A helical minibinder against a fungal phosphopantetheinyl transferase

The target is the 4'-phosphopantetheinyl transferase of Dichomitus squalens, and the sequence used may represent one domain of it. The site is largely helical, with an adjoining strand and loop, and mixes arginines with aliphatic and aromatic side chains. All structures and binding outcomes described here come from computation, and none has been measured in an assay.

Target sequence: MGILGIGVDLLHVPRIVRLIDGKTADRFARRILSEKEHLAWNAIPLADHARRAKYLAVRWSIKEAAYKAVFPLRPTWKNFTYHSLSADGQRKPWLEYHSDAPGRNLGKIHASVSHDADYVYTTVLVEAP

Starting binder, 65 residues: GVLEDLREDLDMFLEVYKEFKDSPSGMEMLRRDDIDDAKKKFKKLSPEDKKKYRKMVAKVKKATQ

Predicted complex (target, then binder):
Amino acid sequence: MGILGIGVDLLHVPRIVRLIDGKTADRFARRILSEKEHLAWNAIPLADHARRAKYLAVRWSIKEAAYKAVFPLRPTWKNFTYHSLSADGQRKPWLEYHSDAPGRNLGKIHASVSHDADYVYTTVLVEAP
Amino acid sequence: GVLEDLREDLDMFLEVYKEFKDSPSGMEMLRRDDIDDAKKKFKKLSPEDKKKYRKMVAKVKKATQ
């Protein structure tokens, strides 16, 4: 087993809160989220500001970590979908890669997210194909 | 309209830049996702609106150097 790369990201969640406090919140969310993720974000009650902000913060951070892990492939936001723990608790969280070009293959992706206070810490390790 | 939609995309980009200019990876991903969508919308603009949009883009490029 070879390692293509590892990426980490540390994010202060209030940075995301400030962005979504303004007029651009839905547009920002649509840009950084896959279609499935955006549907799930829109289902979060509008009044649940903390959950809406955290949903975006985790996905911004994990996709930044993934970008760093696979550089210089330079994926975009839509190349990834982050799946939280399944509803039945049987499947741990995981990061899905959507290739948009022939020959852009990745090996297995390992992802982990940690939270403490106002911070999100994300790690992505990608195996060689 | 289409011009206003494109303006709102540029406004969002600037707001993210203010917050995340120290994150070149995040800003690069954001810029790339916008390019193909912007090209499609730009083709639909009148010649007058194409001129307006080019001015908006020039301002954003200058502000984010």

The starting binder meets the site with two helices. In the first, D5, E8 and D9 form salt bridges with the target's R27, E19 pairs with its R15 and R18, and M12, V16 and F20 cover a hydrophobic patch around its F28 and W60. In the second, M29 lies against the target's Y67 and W77, while D34 and D37 pair with its R31. Each variant makes three swaps in the best design so far and is compared with it, so no single swap can be assigned an outcome with certainty.

The model suggests that D5E, D11S and E19M leave affinity for the target lower than before. Methionine at 19 still lies along the target's R15 and R18 but cannot pair with their charges, and E5 only grazes the target's R27. Position 11 has little contact either way, so the lost salt bridges are the likeliest cost.

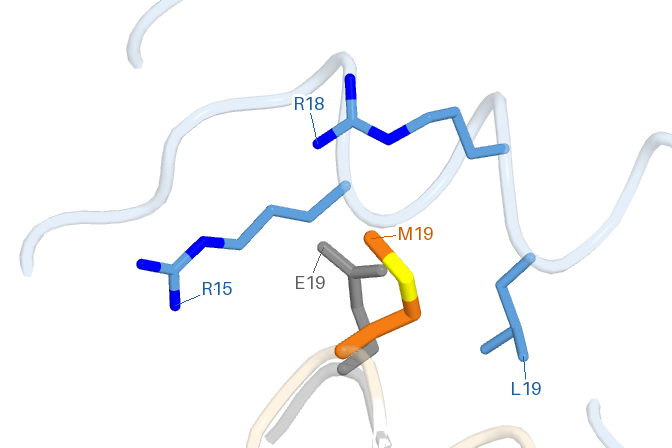
E19M beside target R15, R18 and L19, with the old side chain gray, the new one orange and the target's residues blue. Dashes in these pictures mark polar contacts in a single prediction; only those that persist from model to model count as bonds in the text.

Introduce E8R, E19D and F20L, and the predicted result is a decline in binding. R8 puts a positive charge beside the target's R27, probably trading attraction for repulsion. The shorter D19 retains the bridge to target R18 but loses R15, and L20 keeps target R15 and W60 while releasing L11 and I16.

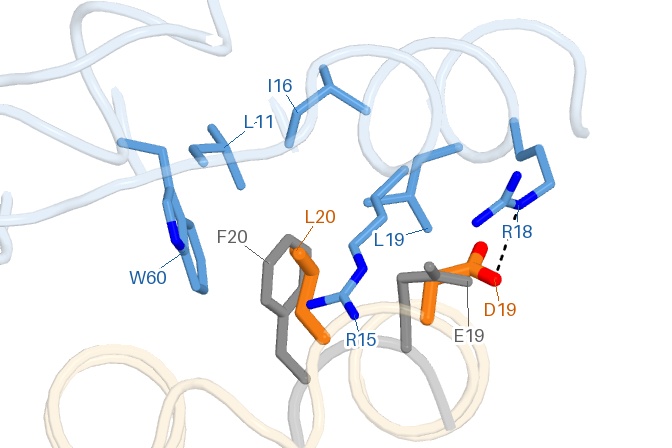
F20L and E19D with target L11, R15, I16, R18 and W60.

Introduced into the binder, E15F, F20Y and S25Y give a computed affinity that is severely compromised. F15 gains contact with the target's R18 and L19, and Y20 shifts from target L11 toward L19. Y25 spreads over target Y67, K68 and F71, but the hydrogen bonds from binder positions 25 and 26 to target E64 disappear. Added aromatic surface apparently does not make up for them.

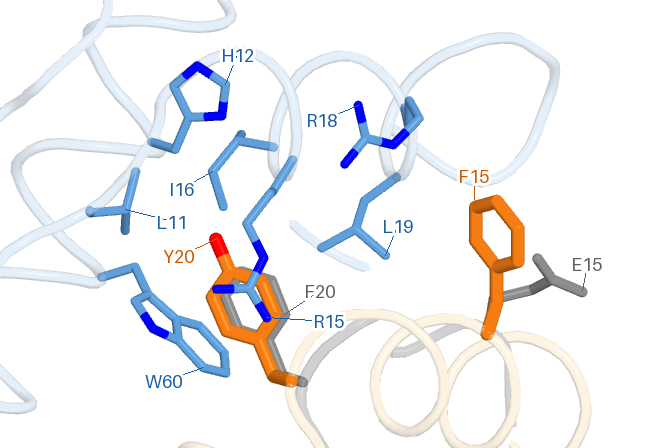
F20Y and E15F with target L11, R15, R18, L19 and W60.

Given E19R, F20G and D34E, the model would expect binding that is greatly diminished. It cannot place this variant reliably, so any explanation rests on the old contacts. Arginine at 19 would face the target's R15 and R18, and glycine at 20 would vacate the hydrophobic patch and could loosen the helix.

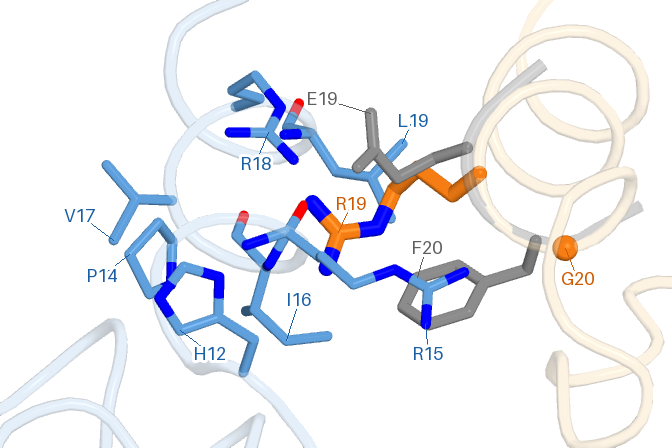
E19R and F20G laid onto the earlier design's pose, near target R15, I16, R18 and L19.

The model suggests that D5W, E8W and E15M leave affinity below that of the starting design. Both tryptophans rest against the target's R27, and M15 reaches its L19 and T24. The salt bridges from positions 5 and 8 are gone, as is the one between binder D37 and target R31, which suggests that bulk is a poor substitute for charge here.

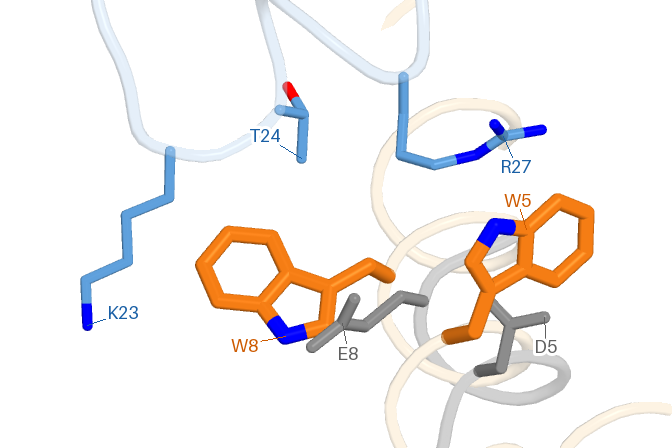
E8W and D5W with target K23, T24 and R27.

Introduce V16A, F20L and S25G, and the prediction is an improvement in binding. A16 touches only the target's F28, L20 settles among its I16, F28 and W60, and G25 bonds to its E64 through the backbone. Binder S23 and M27 now lie against target W60, so the smaller side chains may let the binder sit closer. F20L also appears in an earlier variant that loses ground, so its value may depend on its companions. All three swaps are carried forward.

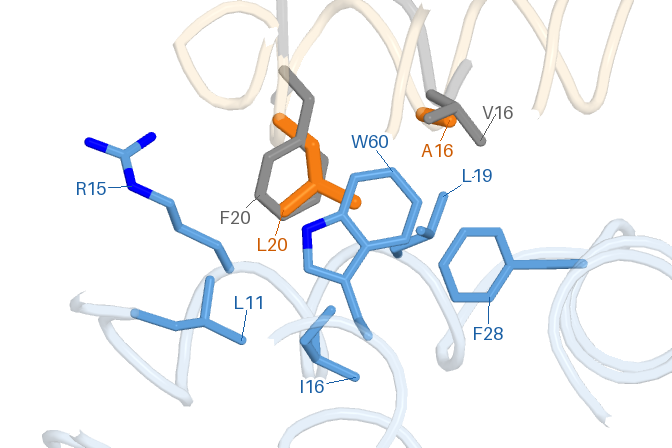
F20L and V16A with target L11, I16, L19, F28 and W60.

Introduced into this new design, E15Y, E19F and D37N give a predicted affinity that is compromised. Y15 and F19 both meet the target's L19, and position 19 keeps its backbone hydrogen bond to target R15. However, the salt bridges from 19 to target R18 and from 37 to target R31 are lost, which plausibly outweighs the added contact.

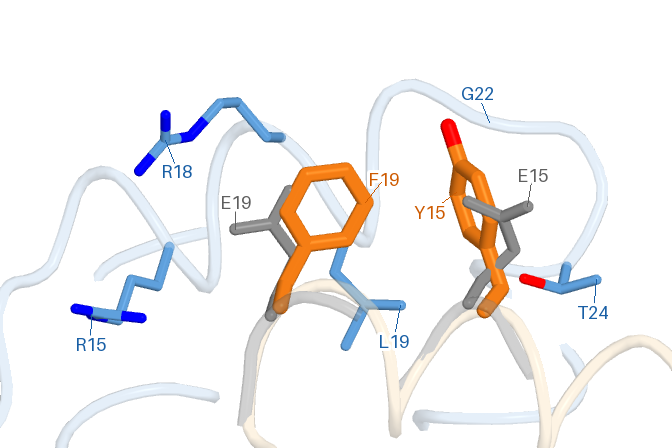
E19F and E15Y with target R15, R18, L19 and G22.

Given G26W, M29L and L30Q, the model would expect sharply diminished binding. W26 loses glycine's backbone bond to the target's E64 and makes only glancing contact. L29 leaves target K63, Y67, P75 and T76 for F28 and W60, retaining W77, while Q30 hardly reaches target R31. The second helix appears displaced, perhaps because position 26 has no room for a large ring.

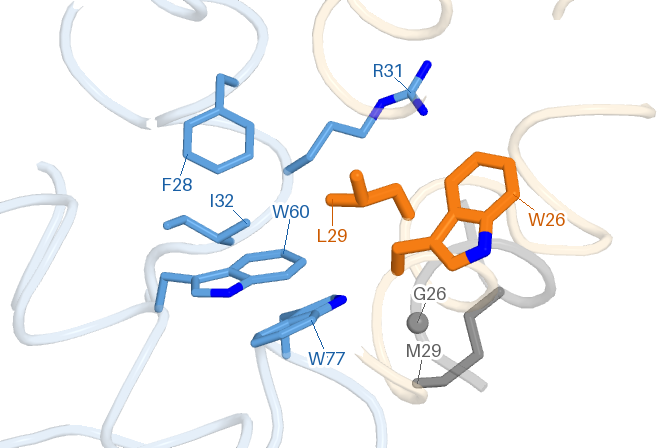
M29L and G26W, with the old binder laid onto the new pose, near target F28, R31, W60 and W77.

The model suggests that E15A, E28D and D34V leave affinity higher than before. D28 keeps the salt bridge to the target's R74 and adds a hydrogen bond and close contact with its Y67, so the shorter acid may fit this spot better. V34 gives up a bridge to target R31, but binder D33 forms one instead. A15, like the glutamate it replaces, only skims the surface. These swaps join the best design so far.

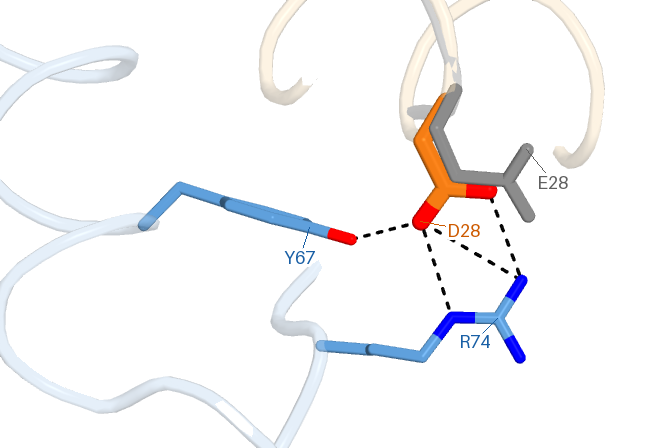
E28D with target Y67 and R74.

Introduce P24R, L30F and D33Y, and a steep decline in binding is predicted. F30 adds contact with the target's F28, and R24 remains peripheral. Y33 lies against target R31 and K78 but cannot form a salt bridge. With position 34 already neutral, losing this acid may leave target R31 poorly compensated.

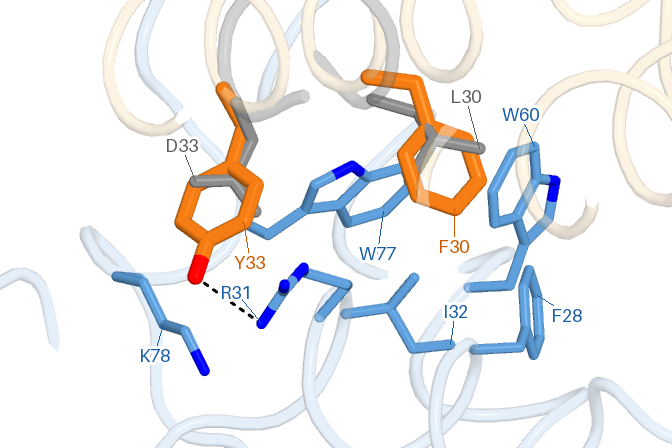
L30F and D33Y with target F28, R31 and K78.

Introduced together, D5N, E19M and L20K give a modelled affinity that is badly compromised. No dependable binding arrangement emerges. Judging from the previous contacts, the variant removes acids facing the target's R27 and R18 and would push a charged lysine among its hydrophobic I16, F28 and W60.

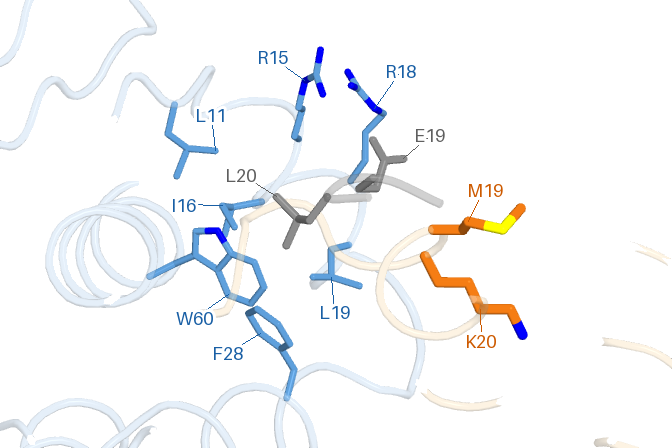
E19M and L20K laid onto the earlier design's pose, near target R15, I16, R18, F28 and W60.

Given D5K, M12E and M29L, the model would expect diminished binding. E12 gains salt bridges to the target's R27 and R31 but abandons its T24 and F28, while binder positions 5 and 8 both lose their bridges to that same R27. L29 keeps most of methionine's partners, apart from target K63. An acid at 12 seems not to repay the lost hydrophobic cover and neighboring ion pairs.

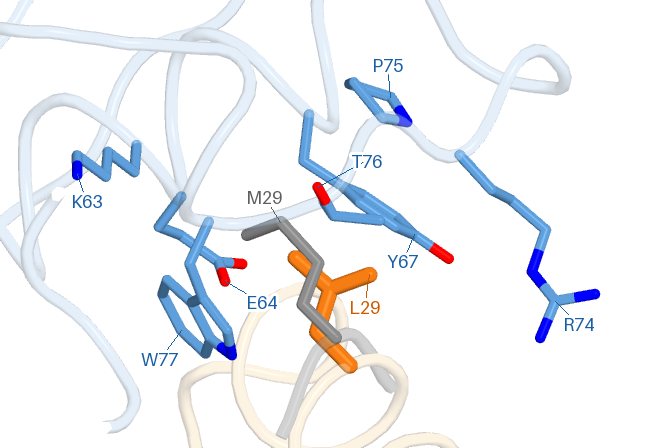
M29L with target K63, Y67, P75, T76 and W77.

The model suggests that E8Y, M12Q and D37Q leave affinity lower than that of the best design so far. Y8 lies over the target's T24 and R27 without a salt bridge, and Q37 drifts from its R31. Q12 keeps target F28 and hydrogen-bonds to R31, but this is probably too little to replace the lost charge pairing.

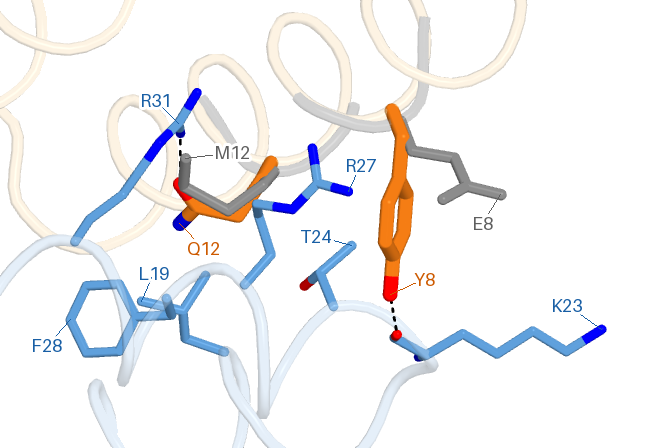
M12Q and E8Y with target T24, R27, F28 and R31.

Introduce E8W, A15L and M29V, and the computed outcome is a large decline in binding. W8 exchanges its salt bridge for broader contact with the target's T24, R27 and F28, and L15 reaches target R15 and L19. V29 makes no lasting contact at all. A short, branched side chain may be unable to reach the surface around target Y67 and W77 that methionine covers.

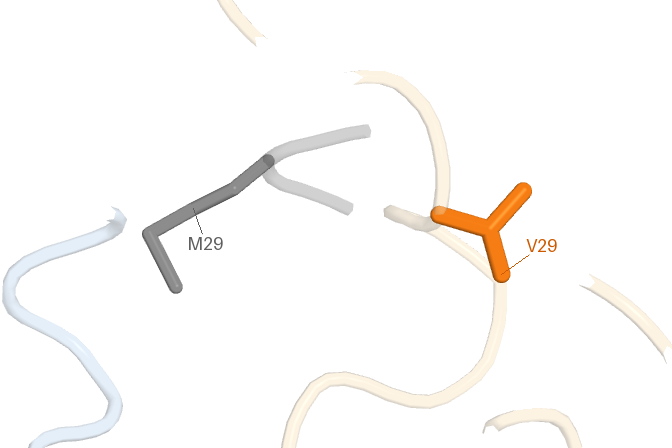
M29V, with the old binder laid onto the new pose and no target residue near enough to be drawn.

Introduced into the binder, E19Q, M27E and M29A give an affinity that is expected to be reduced. Q19 holds the target's R18 by a hydrogen bond in place of a salt bridge, E27 largely withdraws from target W60, and A29 retains only target W77. Binder L30 picks up target F28, I32 and W60, which may partly cushion these losses.

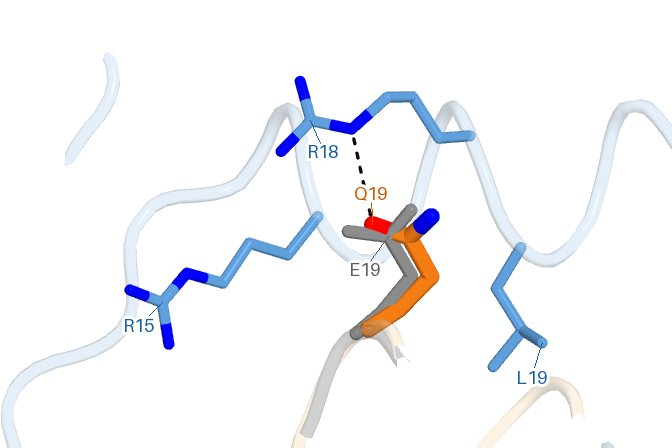
E19Q with target R15, R18 and L19.

Given D9E, R32E and V34I, the model would expect essentially unaltered binding. E9 preserves the bridges to the target's R27 and R31, and I34, like valine, stays clear of the target. E32 turns a like-charge approach to target R74 into a salt bridge but loses hydrogen bonds to the backbone of target R74 and P75, and these effects may cancel. The swaps are not retained.

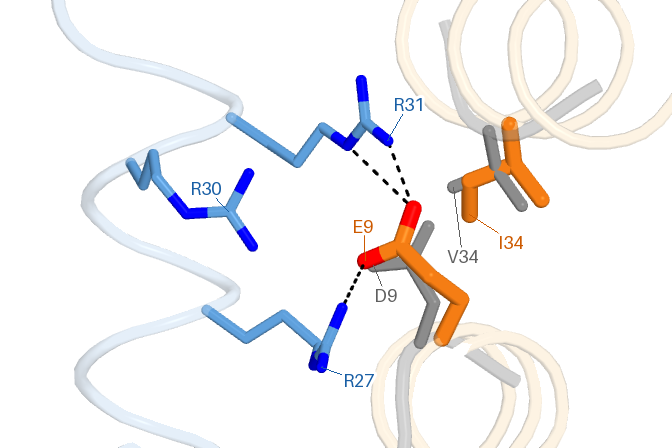
D9E and V34I with target R27, R30 and R31.

The model suggests that A16L, L20F and D28R leave affinity far lower than before. R28 loses the hydrogen bond to the target's Y67 and confronts its R74 with a like charge. F20 regains target L11 and R15, but L16 touches only target F28, and binder S23 loses its bond to target W60. Restoring bulk may undo the fit achieved with smaller residues.

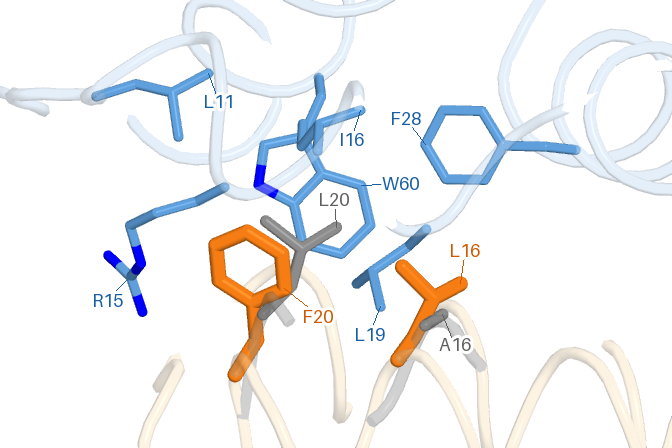
L20F and A16L with target L11, R15, I16, F28 and W60.

Introduce A16L, G26Q and D33N, and the model predicts a pronounced decline in binding. Q26 keeps the backbone bond to the target's E64 and adds hydrogen bonds to its W60 and W77, so its own contacts do not explain the result. N33 reduces the salt bridge with target R31 to a hydrogen bond. L16 keeps alanine's partners, but binder M12 loses target T24 and F28, as might happen if leucine props the first helix away.

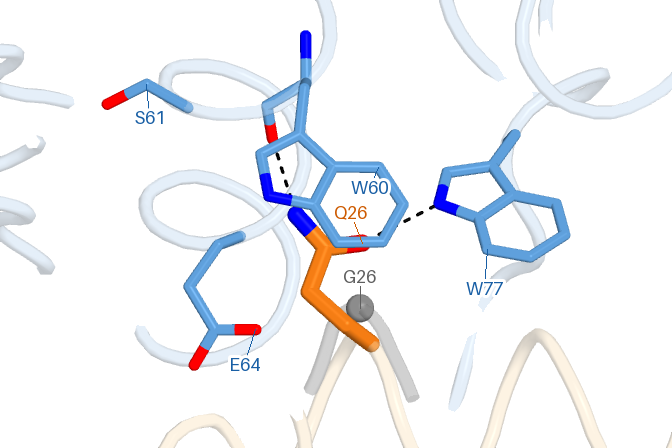
G26Q with target W60, S61, E64 and W77.

The best design overall carries V16A, F20L and S25G together with E15A, E28D and D34V. It is predicted to bind far better than the starting design, and its interface is modelled with confidence.

Final binder: GVLEDLREDLDMFLAAYKELKDSPGGMDMLRRDVIDDAKKKFKKLSPEDKKKYRKMVAKVKKATQ

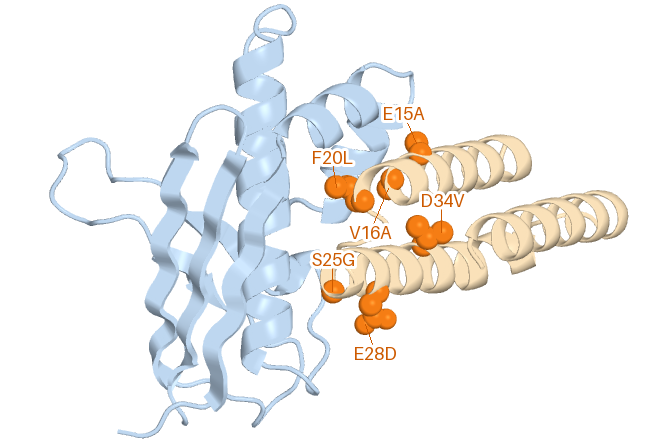
The whole final complex, with the target pale blue, the binder pale orange and side chains that differ from the start as orange spheres.

The predictions favor a binder that meets this target's arginines with acids: positions 5, 8 and 9 for target R27, 9, 33 and 37 for R31, a glutamate at 19 for R18, and an aspartate at 28 for R74 and Y67. Between these, they favor hydrophobic side chains of modest size, with binder M12, A16 and L20 around target F28, M27 against target W60, and M29 reaching target Y67 and W77. Glycines at binder positions 25 and 26 suit the backbone's approach to target E64, while positions 32 and 34 appear more permissive. Because the swaps come in groups, these preferences remain inferences. The changes to avoid are neutralizing or reversing those acids, putting charge into the hydrophobic patch, shortening M29, and adding bulk at binder positions 16, 25 or 26.